The target is Lipocalin-like domain-containing protein from Capnocytophaga.

Target sequence: MKKFLFGAFIALATLVTSCGSKDNDTPTPPEKSPEIIKDNDTPTPPQKSPEIIGVWQMESSTIDGKPMAVSECTIKETVVFTEKTIELLSFKKRNGNCTYEKQELLAYTLSGNTFTTKNGTTNFTITEGKLVIEGAYIDVDGNKKPSTTTYKRITEKELAALRAMEYKAP

Starting nanobody, numbered sequentially along the chain: EVQLVESGGGLVQPGGSLRLSCAASGFTSSNYVDSWVRQAPGKGLEWIGRITYDGITAYNPSLQSLVTISRDNSKNTLYLQMNSLRAEDTATYYCARQHILFPPFDYWGQGTTVTVSS

Every structure and binding effect described here is computed, not measured.

## Step 1: Y107P

Tyr107, in the binder's CDR3 loop, hydrogen-bonds to target Glu104 and rests against both it and Asn119. How would a proline here fare against the starting design, our first running best?

Result: Likely far worse. No reliable binding pose emerges. Proline removes the aromatic ring and restricts the backbone, and either could be responsible.

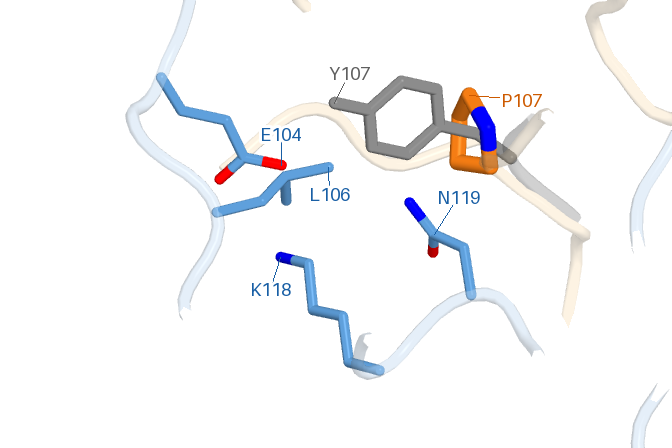
Y107P laid onto the earlier pose near target Glu104 and Asn119, with the old side chain gray, the new one orange and target residues blue. Only one of the repeated predictions is pictured each time, with dashes for its possible hydrogen bonds; the text goes by what most predictions agree on, which may be fewer bonds.

## Step 2: S29E

Ser29, in the binder's CDR1, only grazes target Glu101. Would we expect glutamate here to weaken binding?

Result: No, comparable binding is expected, and the running best stays. Glu29 meets target Lys92 in a shifted pose. Elsewhere, binder Asn31 trades its hydrogen bond to target Ser90 for one to Thr74, among other gains and losses that may cancel.

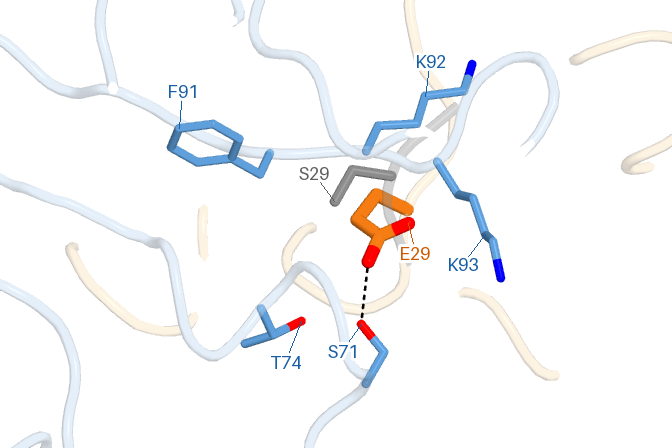
S29E near target Thr74, Phe91 and Lys92, with the old binder laid onto the new pose.

## Step 3: F102W

Phe102 of CDR3 sits among target Val79, Ile86, Leu88, Ile133 and Tyr151. Does tryptophan improve the binder?

Result: It appears not; predicted binding worsens sharply. The variant cannot be placed with confidence, perhaps because the double ring is too bulky for this hydrophobic pocket.

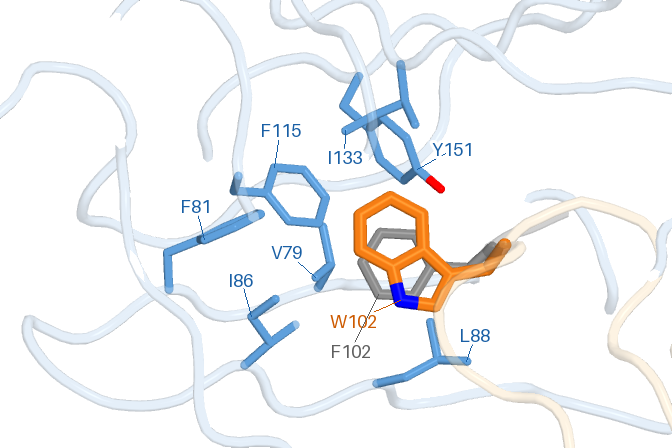
F102W among target Val79, Ile86, Leu88, Ile133 and Tyr151.

## Step 4: F102Y

Tyrosine adds just a hydroxyl to binder Phe102 in that same pocket. How would this smaller mutation fare?

Result: Likely far worse than the running best, with no dependable pose. Burying a hydroxyl among greasy side chains is costly, so the pocket may be selective about both size and polarity.

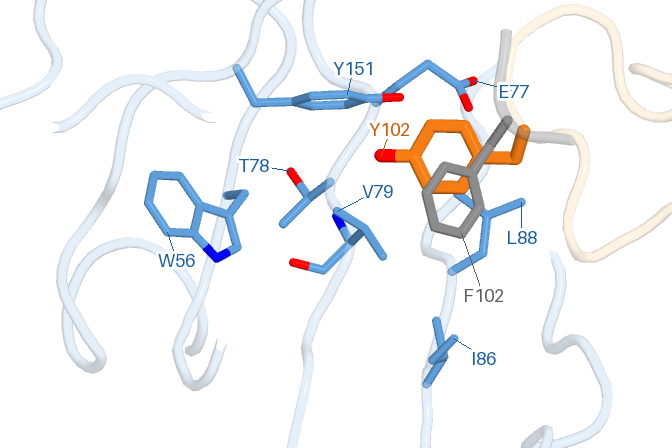
F102Y with target Val79, Ile86, Leu88 and Tyr151.

## Step 5: L101K

Leu101 of CDR3 lies against target Met58 and Glu77, and its backbone hydrogen-bonds to Thr149. Should we anticipate weaker binding with lysine?

Result: Yes, much weaker binding is anticipated, and the pose is uncertain. Lysine could in principle pair with target Glu77, but the site probably needs hydrophobic packing more than a charge.

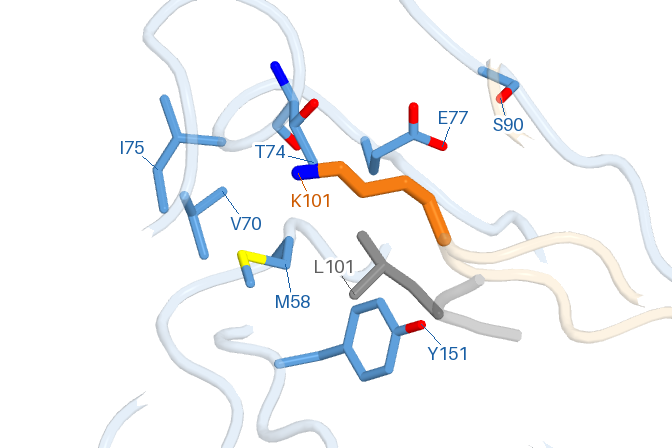
L101K laid onto the earlier pose near target Met58, Thr74 and Glu77.

## Step 6: F105R

Phe105 of CDR3 presses against target Leu88 and Leu106. Is the binder improved by arginine here?

Result: Apparently not; predicted binding falls steeply. No convincing complex forms, plausibly because a charged group is a poor partner for leucines.

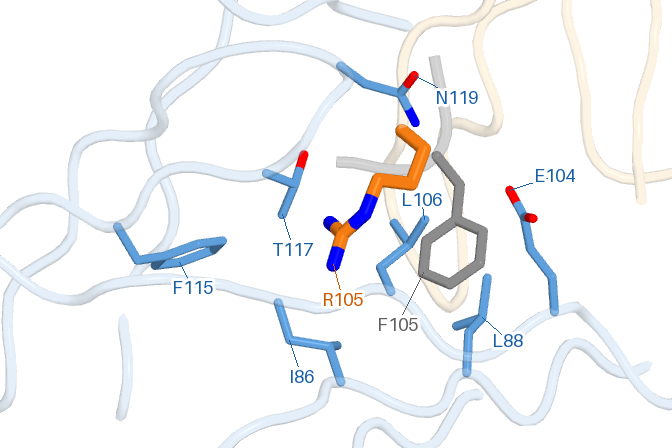
F105R laid onto the earlier pose beside target Leu88, Glu104 and Leu106.

## Step 7: V33I

Val33 of CDR1 has no consistent contact with the target. Were the binder to carry the slightly larger isoleucine, how would it fare?

Result: Likely on par with the running best, so valine stays. The pose shifts, Ile33 reaches target Leu5 and Phe6, and binder Tyr53 gains a hydrogen bond to target Lys92. The added contacts do not explain the flat outcome.

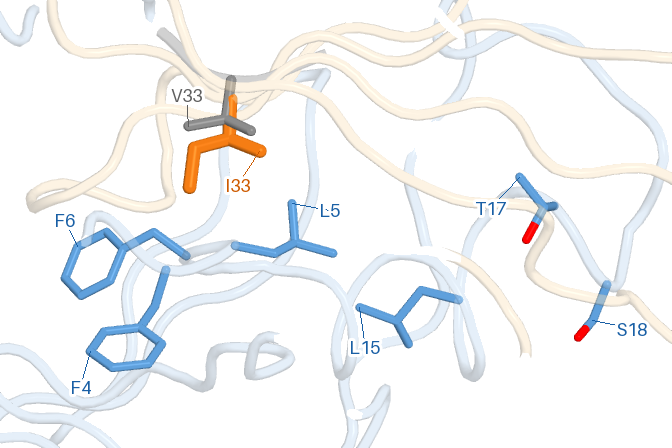
V33I near target Phe4, Leu5 and Phe6.

## Step 8: P103T

Pro103 of CDR3 leans on target Ile133. Would we expect a threonine variant to bind less well?

Result: Yes, far weaker binding is expected, with no trustworthy pose. Proline's ring limits backbone motion and may hold CDR3 in the shape its neighbors need.

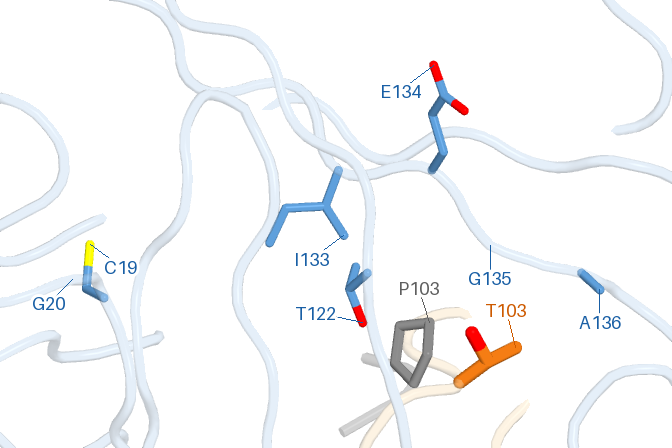
P103T near target Thr122, Ile133 and Glu134.

## Step 9: P103S

Serine is a smaller, unbranched option where binder Pro103 meets target Ile133. Does it improve the binder?

Result: It appears not; computed binding is much worse, and the pose is unresolved. This suggests that threonine's branching was not the main problem.

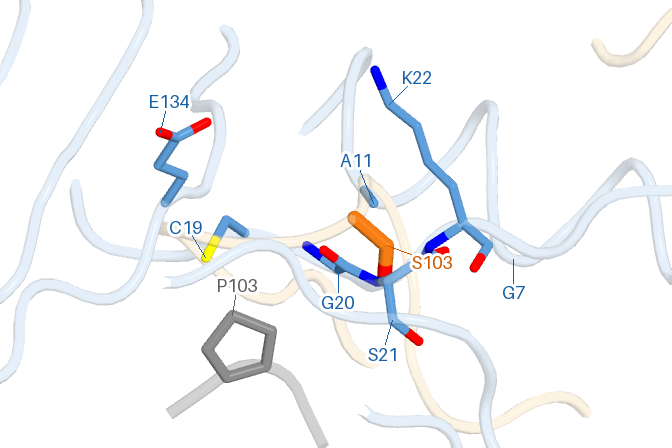
P103S laid onto the earlier pose near target Cys19, Gly20 and Glu134.

## Step 10: P103A

Alanine keeps binder position 103 small and nonpolar where proline touches target Ile133. How would it compare with the running best?

Result: Likely far worse, again without a reliable pose. Polar and nonpolar replacements suffer alike, which points to proline's hold on the backbone.

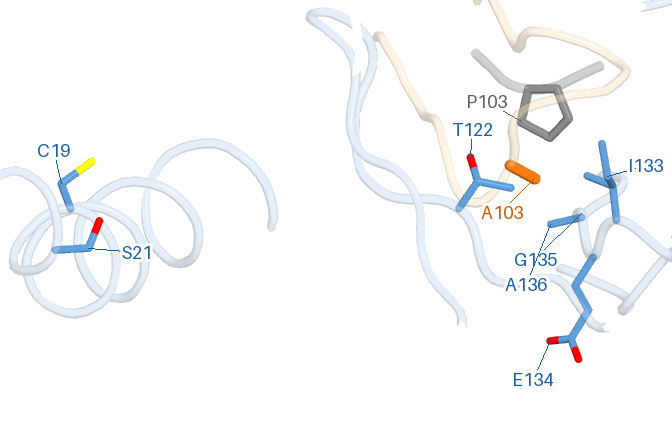
P103A near target Ile133, Glu134 and Gly135.

## Step 11: D106P

Asp106 of CDR3 makes only glancing contact with target Gly7, Ile10 and Asn119. Should we anticipate weaker binding with proline?

Result: Yes, a large loss is anticipated, and no clear pose emerges. Such light contacts hardly explain it; proline may force an unsuitable bend in the loop.

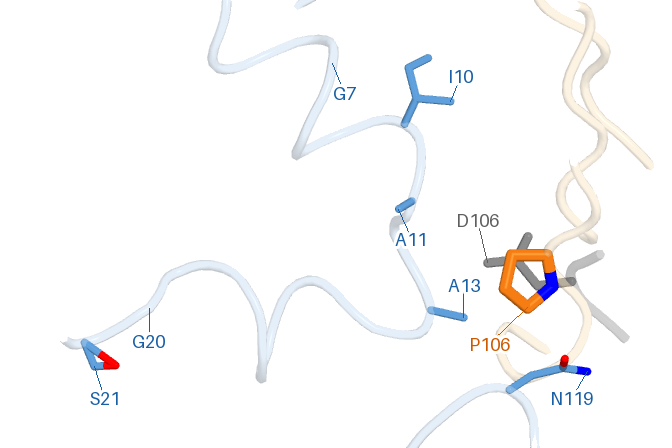
D106P near target Gly7, Ile10 and Asn119.

## Step 12: F105K

Lysine puts a flexible, charged chain where binder Phe105 meets target Leu88 and Leu106. Is that an improvement?

Result: It seems not; predicted binding is far poorer and the placement uncertain. As with arginine, the likely cause is trading a hydrophobic ring for a charge on a nonpolar patch.

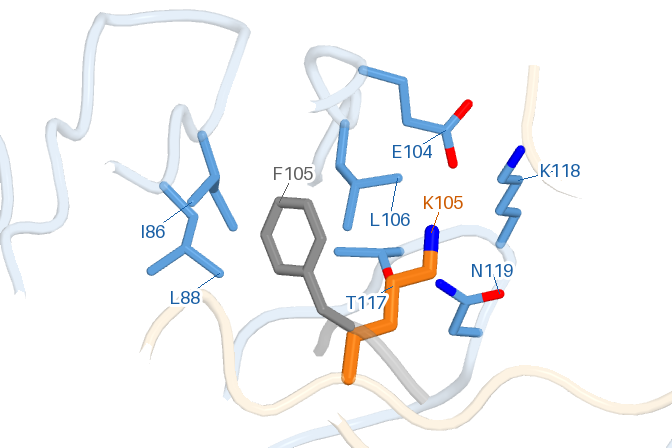
F105K laid onto the earlier pose beside target Ile86, Leu88 and Leu106.

## Step 13: S29T

Threonine adds a methyl group to binder Ser29, which brushes target Glu101. How would this variant fare?

Result: Likely level with the running best, which stays. In a shifted pose, Thr29 skims target Ser90 and Lys92, and binder Asn31 gains a hydrogen bond to target Thr74. Position 29 seems too peripheral to matter much.

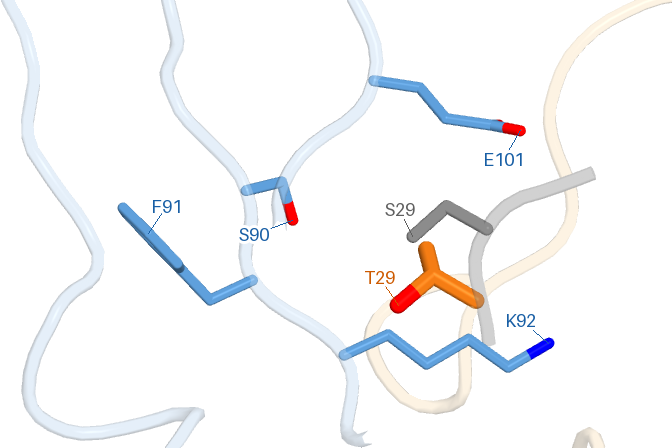
S29T near target Ser90, Lys92 and Glu101.

## Step 14: P104Y

Pro104 of CDR3 rests on target Phe115, and its backbone hydrogen-bonds to Asn119. Would we expect tyrosine to weaken binding?

Result: Yes, much weaker binding is expected, with no credible pose. Tyrosine may crowd the site, loosen the loop, or both.

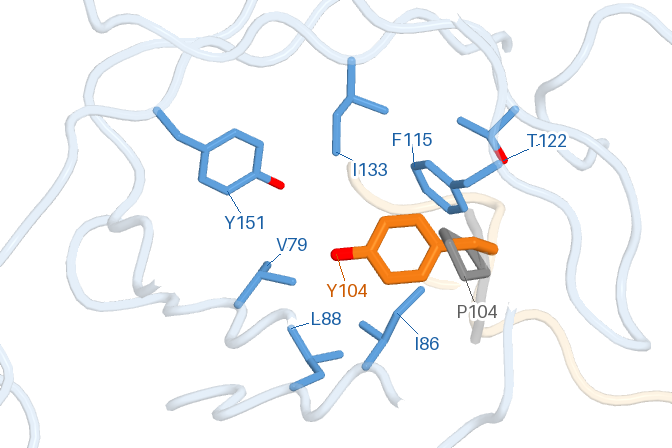
P104Y among target Ile86, Phe115, Thr122 and Ile133.

## Step 15: S29Y

Tyrosine gives binder position 29 much more reach than serine, which scarcely meets target Glu101. Does it improve the binder?

Result: It appears not; predicted binding is about the same, and serine stays. The pose shifts and binder Phe102 picks up target Phe115, but Tyr29 only brushes target Lys92, Arg94 and Glu101. That fits a tolerant position at the rim.

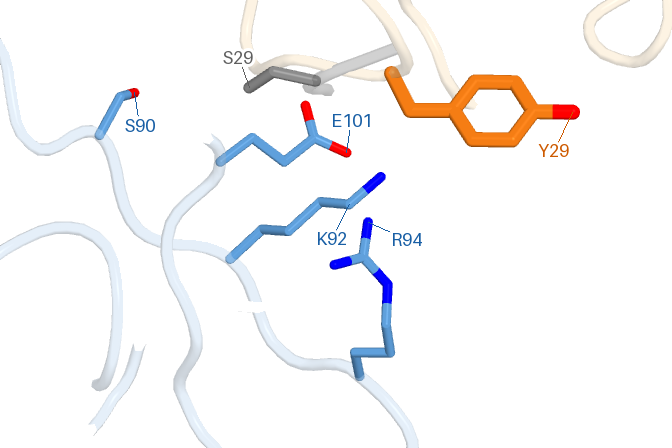
S29Y near target Lys92, Arg94 and Glu101.

## Step 16: V33L

The running best is still the starting design, whose Val33 lacks a steady target partner. How would the binder fare with leucine there?

Result: Likely better, and V33L becomes the running best. Leu33 settles against target Tyr137 as the pose shifts. Binder Phe27 now touches target Glu101, while binder Asn31 and Arg50 hydrogen-bond to target Thr74 and the Ile138 backbone, respectively. In exchange, Asn31 loses its bond to target Ser90, and binder Tyr107 loses its bond to target Glu104 and its packing against Asn119.

Isoleucine is the same size and brought no gain, so shape probably matters. Leucine branches farther from the backbone, which may help it reach the target's aromatic ring.

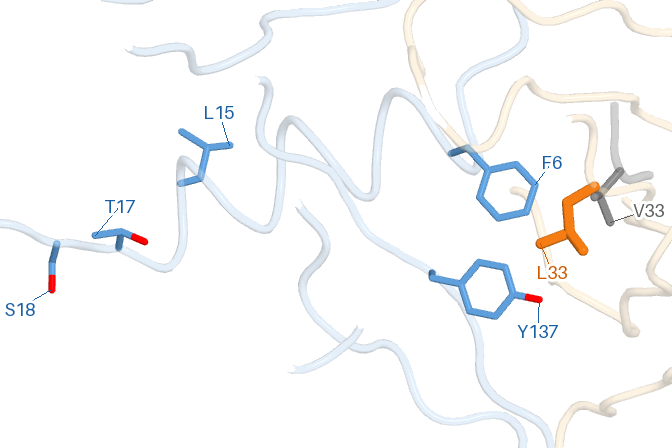
V33L with target Phe6, Leu15 and Tyr137.

## Step 17: L101Y

With V33L in place, binder Leu101 contacts target Met58, Glu77 and Thr149, and its backbone hydrogen-bonds to Thr149 and Tyr151. Should we anticipate weaker binding with tyrosine?

Result: No, better binding is anticipated, and L101Y joins the running best. Tyr101 keeps the backbone bonds and the packing against target Met58 and Thr149, trading Glu77 for Ser61, Met68 and Thr74. Binder Trp108 also gains contact with target Phe9. A broad, uncharged ring with a polar tip probably suits this mix of methionines and hydroxyl groups better than leucine or lysine does.

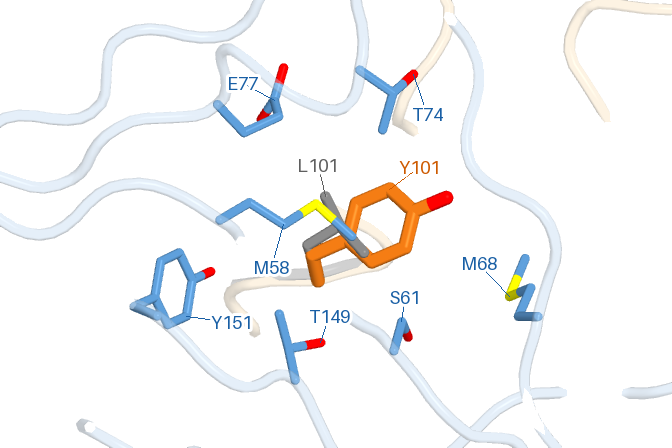
L101Y among target Met58, Ser61, Met68, Thr74 and Thr149.

## What the predictions favor

The best design overall carries V33L/L101Y. It is predicted to bind far better than the start, with a confidently modelled interface.

Final sequence: EVQLVESGGGLVQPGGSLRLSCAASGFTSSNYLDSWVRQAPGKGLEWIGRITYDGITAYNPSLQSLVTISRDNSKNTLYLQMNSLRAEDTATYYCARQHIYFPPFDYWGQGTTVTVSS

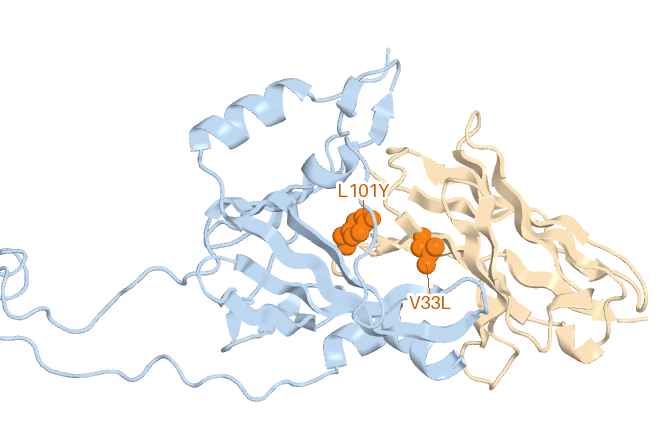
The whole final complex, with the target pale blue, the binder pale orange and the V33L/L101Y side chains as orange spheres.

The predictions favor a binder anchored by a hydrophobic CDR3. They prefer tyrosine at 101 against target Met58 and Met68, phenylalanine at 102 in the pocket around target Val79, Ile86 and Ile133, and phenylalanine at 105 over target Leu88 and Leu106. Binder Pro103 and Pro104 are worth keeping, probably because they aim those rings.

In CDR1, the predictions favor leucine at 33 against target Tyr137, while position 29 accepts glutamate, threonine or tyrosine with little effect. Binder Asn31, Arg50 and His99 supply hydrogen bonds in the final model, though no step mutates them.

The mutations to avoid in the binder, on these predictions, are positive charges at 101 or 105, a larger or more polar ring at 102, replacing the prolines at 103 or 104, and adding proline at 106 or 107.